Mutational analysis of a minibinder against a Methylophaga DUF4426 protein

The starting design was a helical minibinder of 94 residues with no reliably predicted position on its target, a DUF4426 domain-containing protein from Methylophaga sp. All structures and binding effects were computed rather than measured.

Target: MNKSFLQSVLSIVILMMTFSAQAQALWGETTLGMTPSEVIKMVEGSYLNEEGDTLETGAKELVQLDDLRVIKELYNVKFYFIDDALTQVTLNLIKQRSFPLTLLVFQSLTDALSSKYGKPLSRKIDSIKRIKTADAYWLSDGTIIDLQVKAVDDDPTSLNITYQLHLDPQQKSSTDLENL

Starting design: NITEEIIRILLPIIKSLLDQLAEKYKGDKEKMAVINLFQIAYNELEDQFNTGSGDLEDIKNALISFLKWVLRFARKAAQGDLSEFKDIARAYAQ

The two are predicted to dock like this:
């Protein structure tokens, strides 16, 4: 059984379960609130990473997937948990280049993500002093997809794609507040 | 090898295209800022190839993607629609 077929079947099953249960889709087959064990079962090749990062939110990387190929580039995928519940997935470009060369990847990713999710809600390339950034984000069914590029001086440029729950208060509908 | 031969064909084609764009839009600050960014990216890819500091397949794939991006710019610039390149122009006008 090849990886593409298995991943497709698992994605369909997870999607059906999340629509009926309460789980919010994050990335690929994963949903908000999954435990590290559930992510490892869902994501072929992923593993526990006890030396993972901790975000300012307190979310800790407990699961990682190495060398995921996306559009001719390789990414390390990091899964972040608060109290063993999945809250964020981040794809990190492995090969670091200059900002101009990384913009090629940014443009290709922006085209692909826009094809999947529609036009970005925001797209901005900026330069403030020694910091250059390129940012784009999409909203899909309550999930923010945030593509970020950052370079400081002539340092190698970082690129990542972050999937997380949309927590912007401006996105709360007036119906959420009607009975107050 | 075949990958190296493809790179040797692509480099002068892309360089010629960038030179033609720079001449065509000489004096147009917005378009020239984007062209200058393209020239920086080209020089880095050429340097990686000439010094052997990069993987040949990566360099080839980057050059193909880069050519598509430059051609997209050329088409949009000719149509007068630089909306997707304005942020780049502003960031690289320095």
């Amino acid at each position: 059984m090849n990886k593409s077929f298995l991943q497709s079947v698992l994605s369909i099953v997870i999607l059906m379960m999340t629509f009926s249960a309460q789980a919010q889709a994050l990335w690929g087959e994963t949903t908000l609130g999954m435990t590290p064990s559930e992510v490892i079962k869902m994501v072929e090749g992923s593993y526990l990473n006890e030396e993972g990062d901790t975000l300012e939110t307190g979310a800790k990387e407990l699961v990682q997937l190495d060398d995921l190929r996306v559009i001719k580039e390789l990414y390390n995928v990091k899964f972040y948990f608060i109290d063993d519940a999945l809250t964020q997935v981040t794809l990190n470009l492995i090969k670091q280049r200059s900002f101009p060369l990384t913009l090629l990847v940014f443009q290709s990713l922006t085209d692909a993500l826009s094809s999947k999710y529609g036009k970005p809600l925001s797209r901005k390339i900026d330069s403030i002093k020694r910091i250059k950034t390129a940012d784009a984000y999409w909203l899909s069914d309550g999930t923010i997809i945030d593509l970020q590029v950052k370079a400081v001086d002539d340092d190698p440029t970082s690129l990542n794609i972050t999937y997380q729950l949309h927590l912007d208060p401006q996105q709360k509908s007036s119906t959420d507040l009607e009975n107050l | 090898n075949i990958t190296e031969e493809i790179i040797r064909i692509l480099l002068p084609i892309i360089k010629s295209l960038l030179d033609q764009l720079a001449e065509k839009y000489k004096g147009d600050k917005e378009k020239m800022a984007v062209i200058n960014l393209f020239q920086i990216a080209y020089n880095e890819l050429e340097d990686q190839f000439n010094t052997g500091s990069g993987d040949l397949e990566d360099i080839k794939n980057a050059l193909i993607s880069f050519l598509k991006w430059v051609l997209r710019f050329a088409r949009k610039a000719a149509q007068g629609d630089l909306s997707e390149f304005k942020d780049i122009a502003r960031a690289y006008a320095q």

Each variant was made from, and compared with, the best design so far, called the parent. Mutated residues belong to the binder, and their contact partners to the target.

R72K/A91K/Q94S altered helix 3, helix 4 and the C-terminus, none with defined contacts. The variant was predicted to bind worse. Its placement was also uncertain, so contacts offered no explanation.

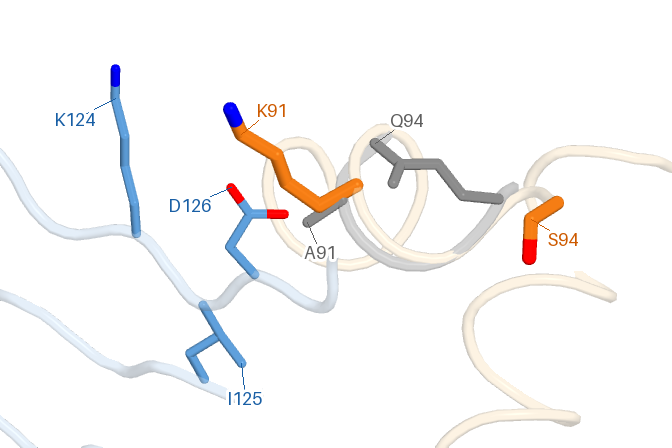
A91K and Q94S near target Lys124, Ile125 and Asp126, with the parent overlaid on the variant's pose (old side chains gray, new orange, target blue). Throughout, dashed lines are the polar contacts of just the one model drawn; some don't hold up in repeat predictions, and the text doesn't count them.

D58E lengthened an acidic side chain in helix 3 that had no known partner. The variant behaved computationally like the parent and remained without a settled pose.

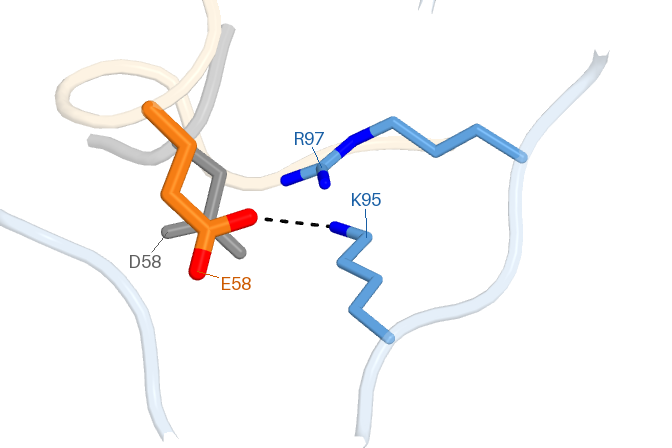
D58E with target Lys95 and Arg97.

L45N/N61Q/W69H changed three residues in helices 2 and 3, again without assigned contacts. The variant likely ranked below the parent as a binder. No dependable interface emerged to show why.

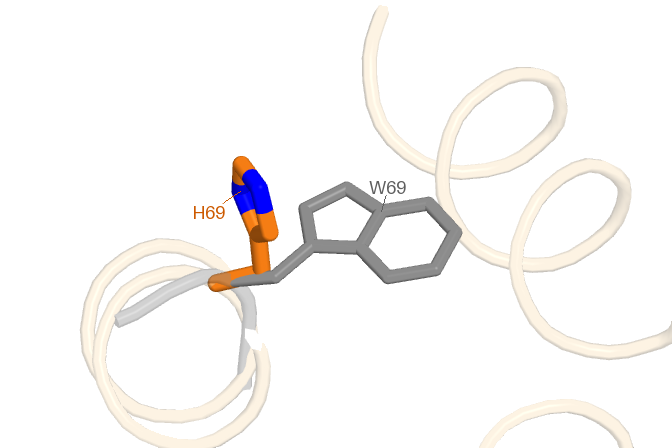
W69H, with the parent overlaid on the variant's pose and no target residue close enough to draw.

Y92F removed a hydroxyl from helix 4 of the still unplaced binder. It gave an equivalent binder in the prediction, with no clearer position.

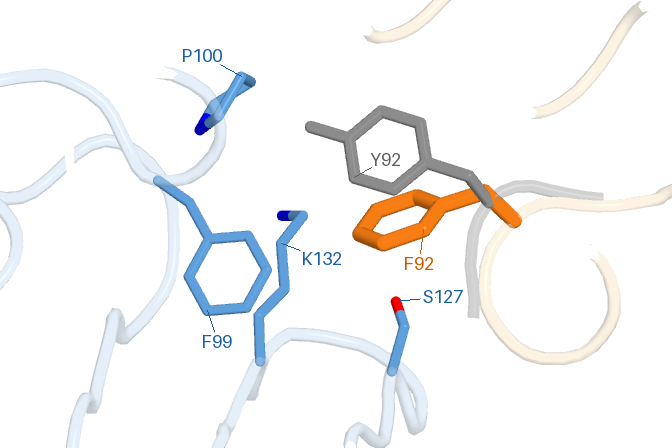
Y92F with target Phe99, Pro100, Ser127 and Lys132.

L37W/K76N changed helices 2 and 3 at sites with no established contacts. Predicted affinity rose greatly, and this variant became the parent. The binder now had a defined pose, with Trp37 packed against Pro100, Leu103 and Leu104 of a target helix and hydrogen-bonded to the Pro100 backbone. Asn76 made no steady contact. The indole, both a broad nonpolar surface and a hydrogen-bond donor, plausibly anchored the binder, although it was not tested alone.

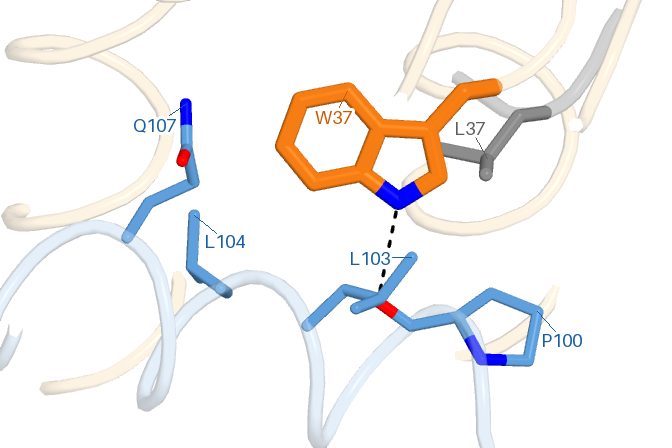
L37W with target Pro100, Leu103, Leu104 and Gln107.

W69H/I88L replaced Trp69, which lay against Gln107, Ser108 and Asp111 and hydrogen-bonded to Ser108, and Ile88 in helix 4, which contacted Gln107 and Ile125. The pair was strongly unfavorable for predicted binding. The defined pose was lost, perhaps because both side chains were reshaped around Gln107 at once.

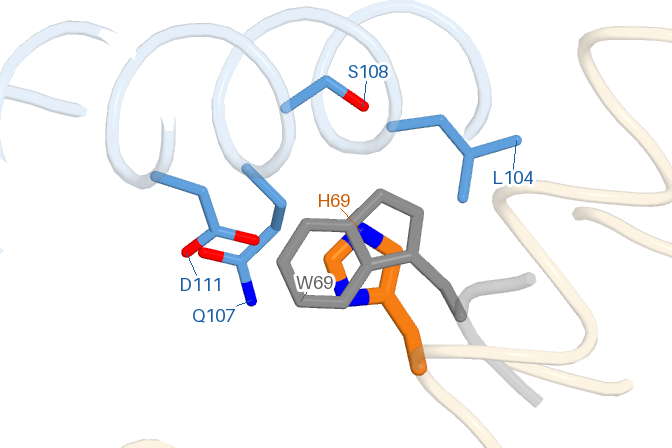
W69H with target Leu104, Gln107, Ser108 and Asp111.

A91V enlarged a helix 4 residue that touched only Ile125, on a target strand. The variant was predicted to bind better and was carried forward. Val91 reached Ile125, Asp126 and Ser127, while the binder's Arg90 gained a hydrogen bond to the Ile125 backbone and a salt bridge with Asp126. The branched side chain probably seated helix 4 more snugly, although binder Trp37 lost contact with Leu104.

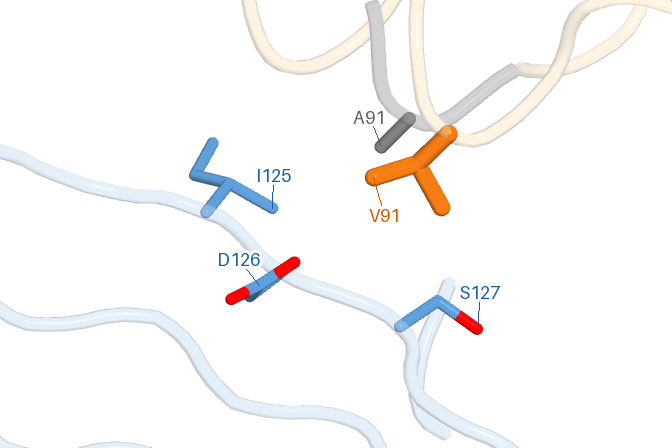
A91V with target Ile125, Asp126 and Ser127.

Q48N/N61H/R90F changed Gln48, which grazed Leu101, Asn61, which rested on Lys72, and Arg90, with its bonds to Ile125 and Asp126. The variant behaved as a compromised binder in the model. Asn48 and His61 kept similar contacts, whereas Phe90 only brushed Asp126. Losing the arginine's polar bonds may have contributed, but this change was not isolated.

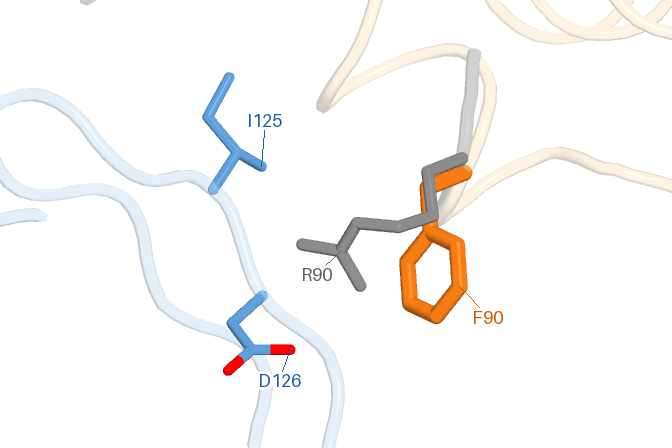
R90F with target Ile125 and Asp126.

W69H/R72Q replaced Trp69, now spanning Leu104, Gln107, Ser108 and Asp111, and Arg72, which formed a salt bridge with Asp111. The variant likely ranked far below the parent. His69 kept only Gln107 packing and the Ser108 hydrogen bond, and neutral Gln72 scarcely reached Asp111. Losing the charge pair along with nearby packing could account for the drop.

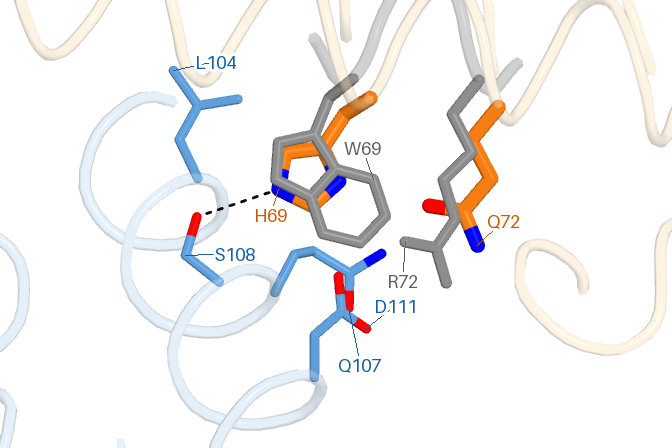
W69H and R72Q with target Leu104, Gln107, Ser108 and Asp111.

L45D placed a carboxylate in helix 2 where leucine had packed against Leu101. It made the design a much poorer binder in the prediction. Asp45 hardly contacted Leu101, and the binder's Tyr92 lost Leu103. A short, charged side chain presumably could not replace the leucine's hydrophobic packing.

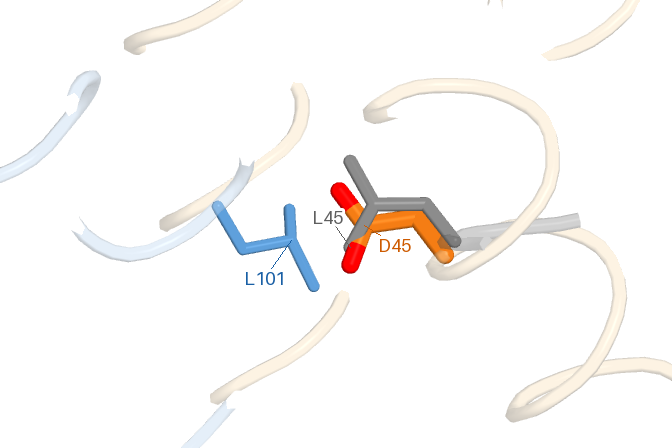
L45D with target Leu101.

F38L/F66L/Y92F changed Phe38, which had no steady partner, Phe66, which contacted Leu104, and Tyr92, which lay on Pro100 and Leu103. Computed affinity was raised, and the variant became the parent. Leu38 stayed off the target, Leu66 retained Leu104, and Phe92 added Phe99. Elsewhere, binder Trp37 regained Leu104, although binder Ser65 lost a hydrogen bond to Ser108. A fully nonpolar ring may suit this hydrophobic patch, but Y92F alone had been neutral before a pose existed, so the credit could not be assigned.

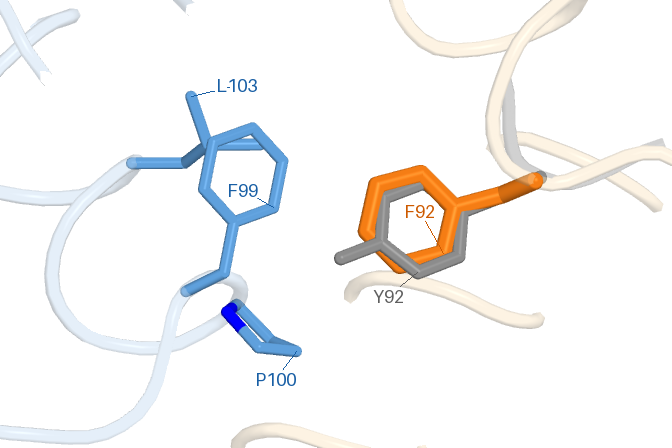
Y92F with target Phe99, Pro100 and Leu103.

L45V/E84R/D87E altered Leu45, on Leu101, and two helix 4 acids. Glu84 sat near the like-charged Asp111 and made a backbone hydrogen bond with Arg123, while Asp87 packed on Ile125 and hydrogen-bonded to its backbone. The combination was highly unfavorable for predicted binding. Val45 still contacted Leu101, but both hydrogen bonds disappeared. Arg84 formed a salt bridge with Asp111 as the binder's Lys68 lost its own, suggesting that one charge pair was merely traded for another while the hold on the strand loosened.

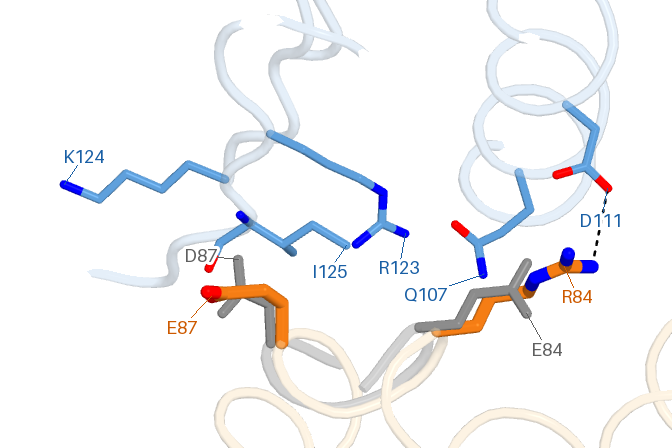
D87E and E84R with target Gln107, Asp111, Arg123, Lys124 and Ile125.

A41V/R90L/V91H changed Ala41, marginally in contact with Leu101 and Leu104, together with Arg90 and Val91 along the target's Ile125 to Ser127. The variant was predicted to bind about as well, and the parent was retained. Val41 packed against Pro100 and Leu101, His91 contacted Phe99 and Ile125, and Leu90 had no steady partner. Gains on the target helix may have offset losses along the strand, implying that Arg90 was not indispensable.

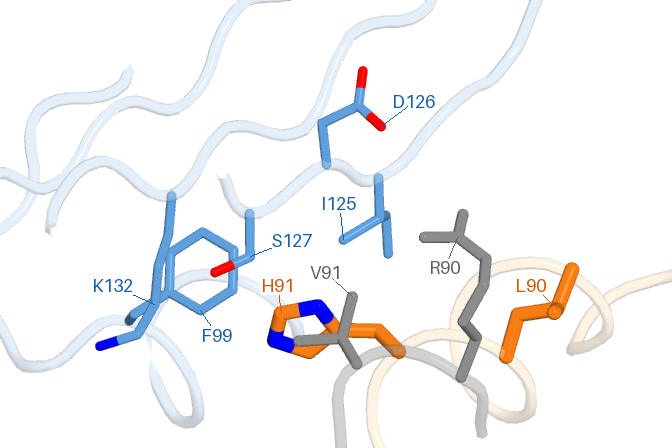
V91H and R90L with target Phe99, Ile125, Asp126, Ser127 and Lys132.

D58N/R72E changed two salt-bridging residues in helix 3, Asp58 paired with Lys95 and Arg72 with Asp111. The variant behaved as a severely compromised binder in the model. Asn58 only skimmed Lys95 and Arg97, and Glu72 made no steady contact. Neutralizing one charge and reversing the other probably removed electrostatic support at both sites.

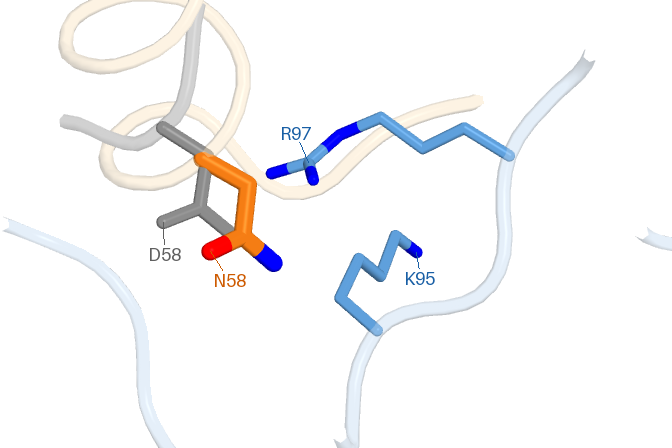
D58N with target Lys95 and Arg97.

E44D/D58V/F92R replaced Glu44 in helix 2, hydrogen-bonded to Ser98, Asp58, paired with Lys95, and Phe92, packed against Phe99, Pro100 and Leu103. The variant likely ranked far below the parent. It had no reliable pose. A charge on the hydrophobic patch, a lost salt bridge and a shorter acid were all plausible causes.

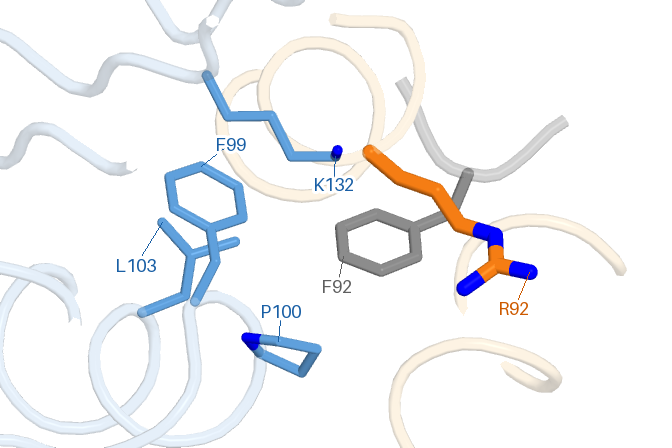
F92R with target Phe99, Pro100, Leu103 and Lys132, with the variant overlaid on the parent's pose.

A62L/S65A/W69N altered three helix 3 residues. Ala62 and Ser65 lightly touched Leu104, Ser65 also grazed Ser108, and Trp69 covered Leu104, Gln107 and Asp111 while hydrogen-bonding to Ser108. The mutations made the design a better binder in the prediction and were kept. Leu62 packed against Arg97, Ala65 remained peripheral, and Asn69 contacted Leu104 and Gln107, hydrogen-bonding to the latter. Binder Asp58 gained a salt bridge with Arg97, though it also neared the acidic Glu73. Helix 3 may have settled closer to the target's basic loop, and a large ring at position 69 was evidently dispensable in this setting.

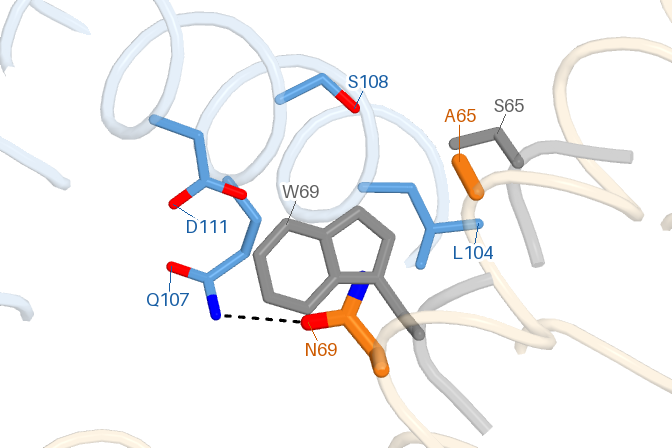
W69N and S65A with target Leu104, Gln107, Ser108 and Asp111.

F85L/F92L replaced two helix 4 rings, Phe85, which grazed Gln107, and Phe92, on Phe99, Pro100 and Leu103. Predicted affinity was lowered. Leu85 still grazed Gln107, but Leu92 retained only Phe99. Leucine was probably too small to span the patch, although an effect of F85L could not be excluded.

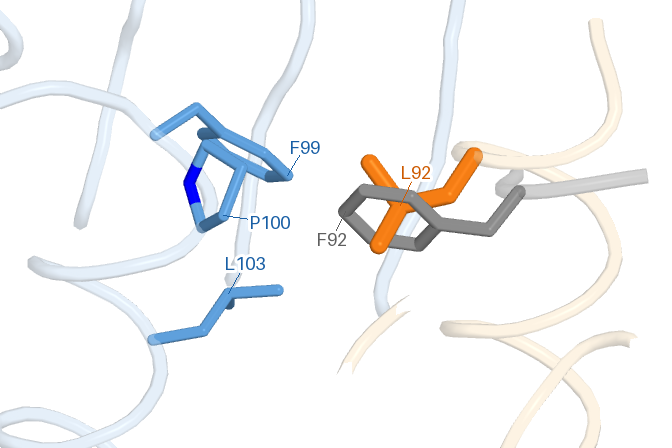
F92L with target Phe99, Pro100 and Leu103.

The best design overall carried L37W/F38L/A62L/S65A/F66L/W69N/K76N/A91V/Y92F. It had a confidently modelled interface and was predicted to bind far better than the starting design.

Final design: NITEEIIRILLPIIKSLLDQLAEKYKGDKEKMAVINWLQIAYNELEDQFNTGSGDLEDIKNLLIALLKNVLRFARNAAQGDLSEFKDIARVFAQ

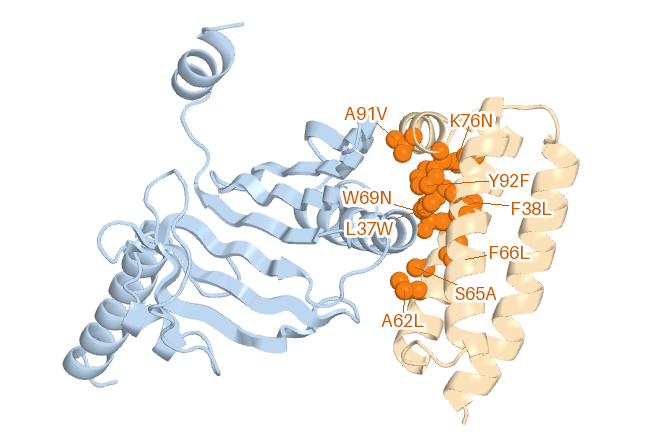
The final complex, with the target pale blue, the binder pale orange and side chains differing from the start as orange spheres.

The predictions favored hydrophobic coverage of the target helix from Phe99 to Leu104, supplied by binder Trp37, Phe92, Leu45 and Leu66. Along the target strand from Arg123 to Ser127, they favored a compact branched residue at binder position 91, supported by hydrogen bonds from Glu84, Asp87 and the more replaceable Arg90. Around this core they favored complementary charges, with binder Asp58 facing target Lys95 and Arg97, and binder Arg72 facing target Asp111. Binder position 69 accommodated tryptophan or, together with Leu62 and Ala65, asparagine.

The clearest change to avoid was aspartate at binder position 45. Histidine at 69, leucine or arginine at 92, and loss of the native charge at 58 or 72 also accompanied weaker predicted binding, but only in combination with other mutations.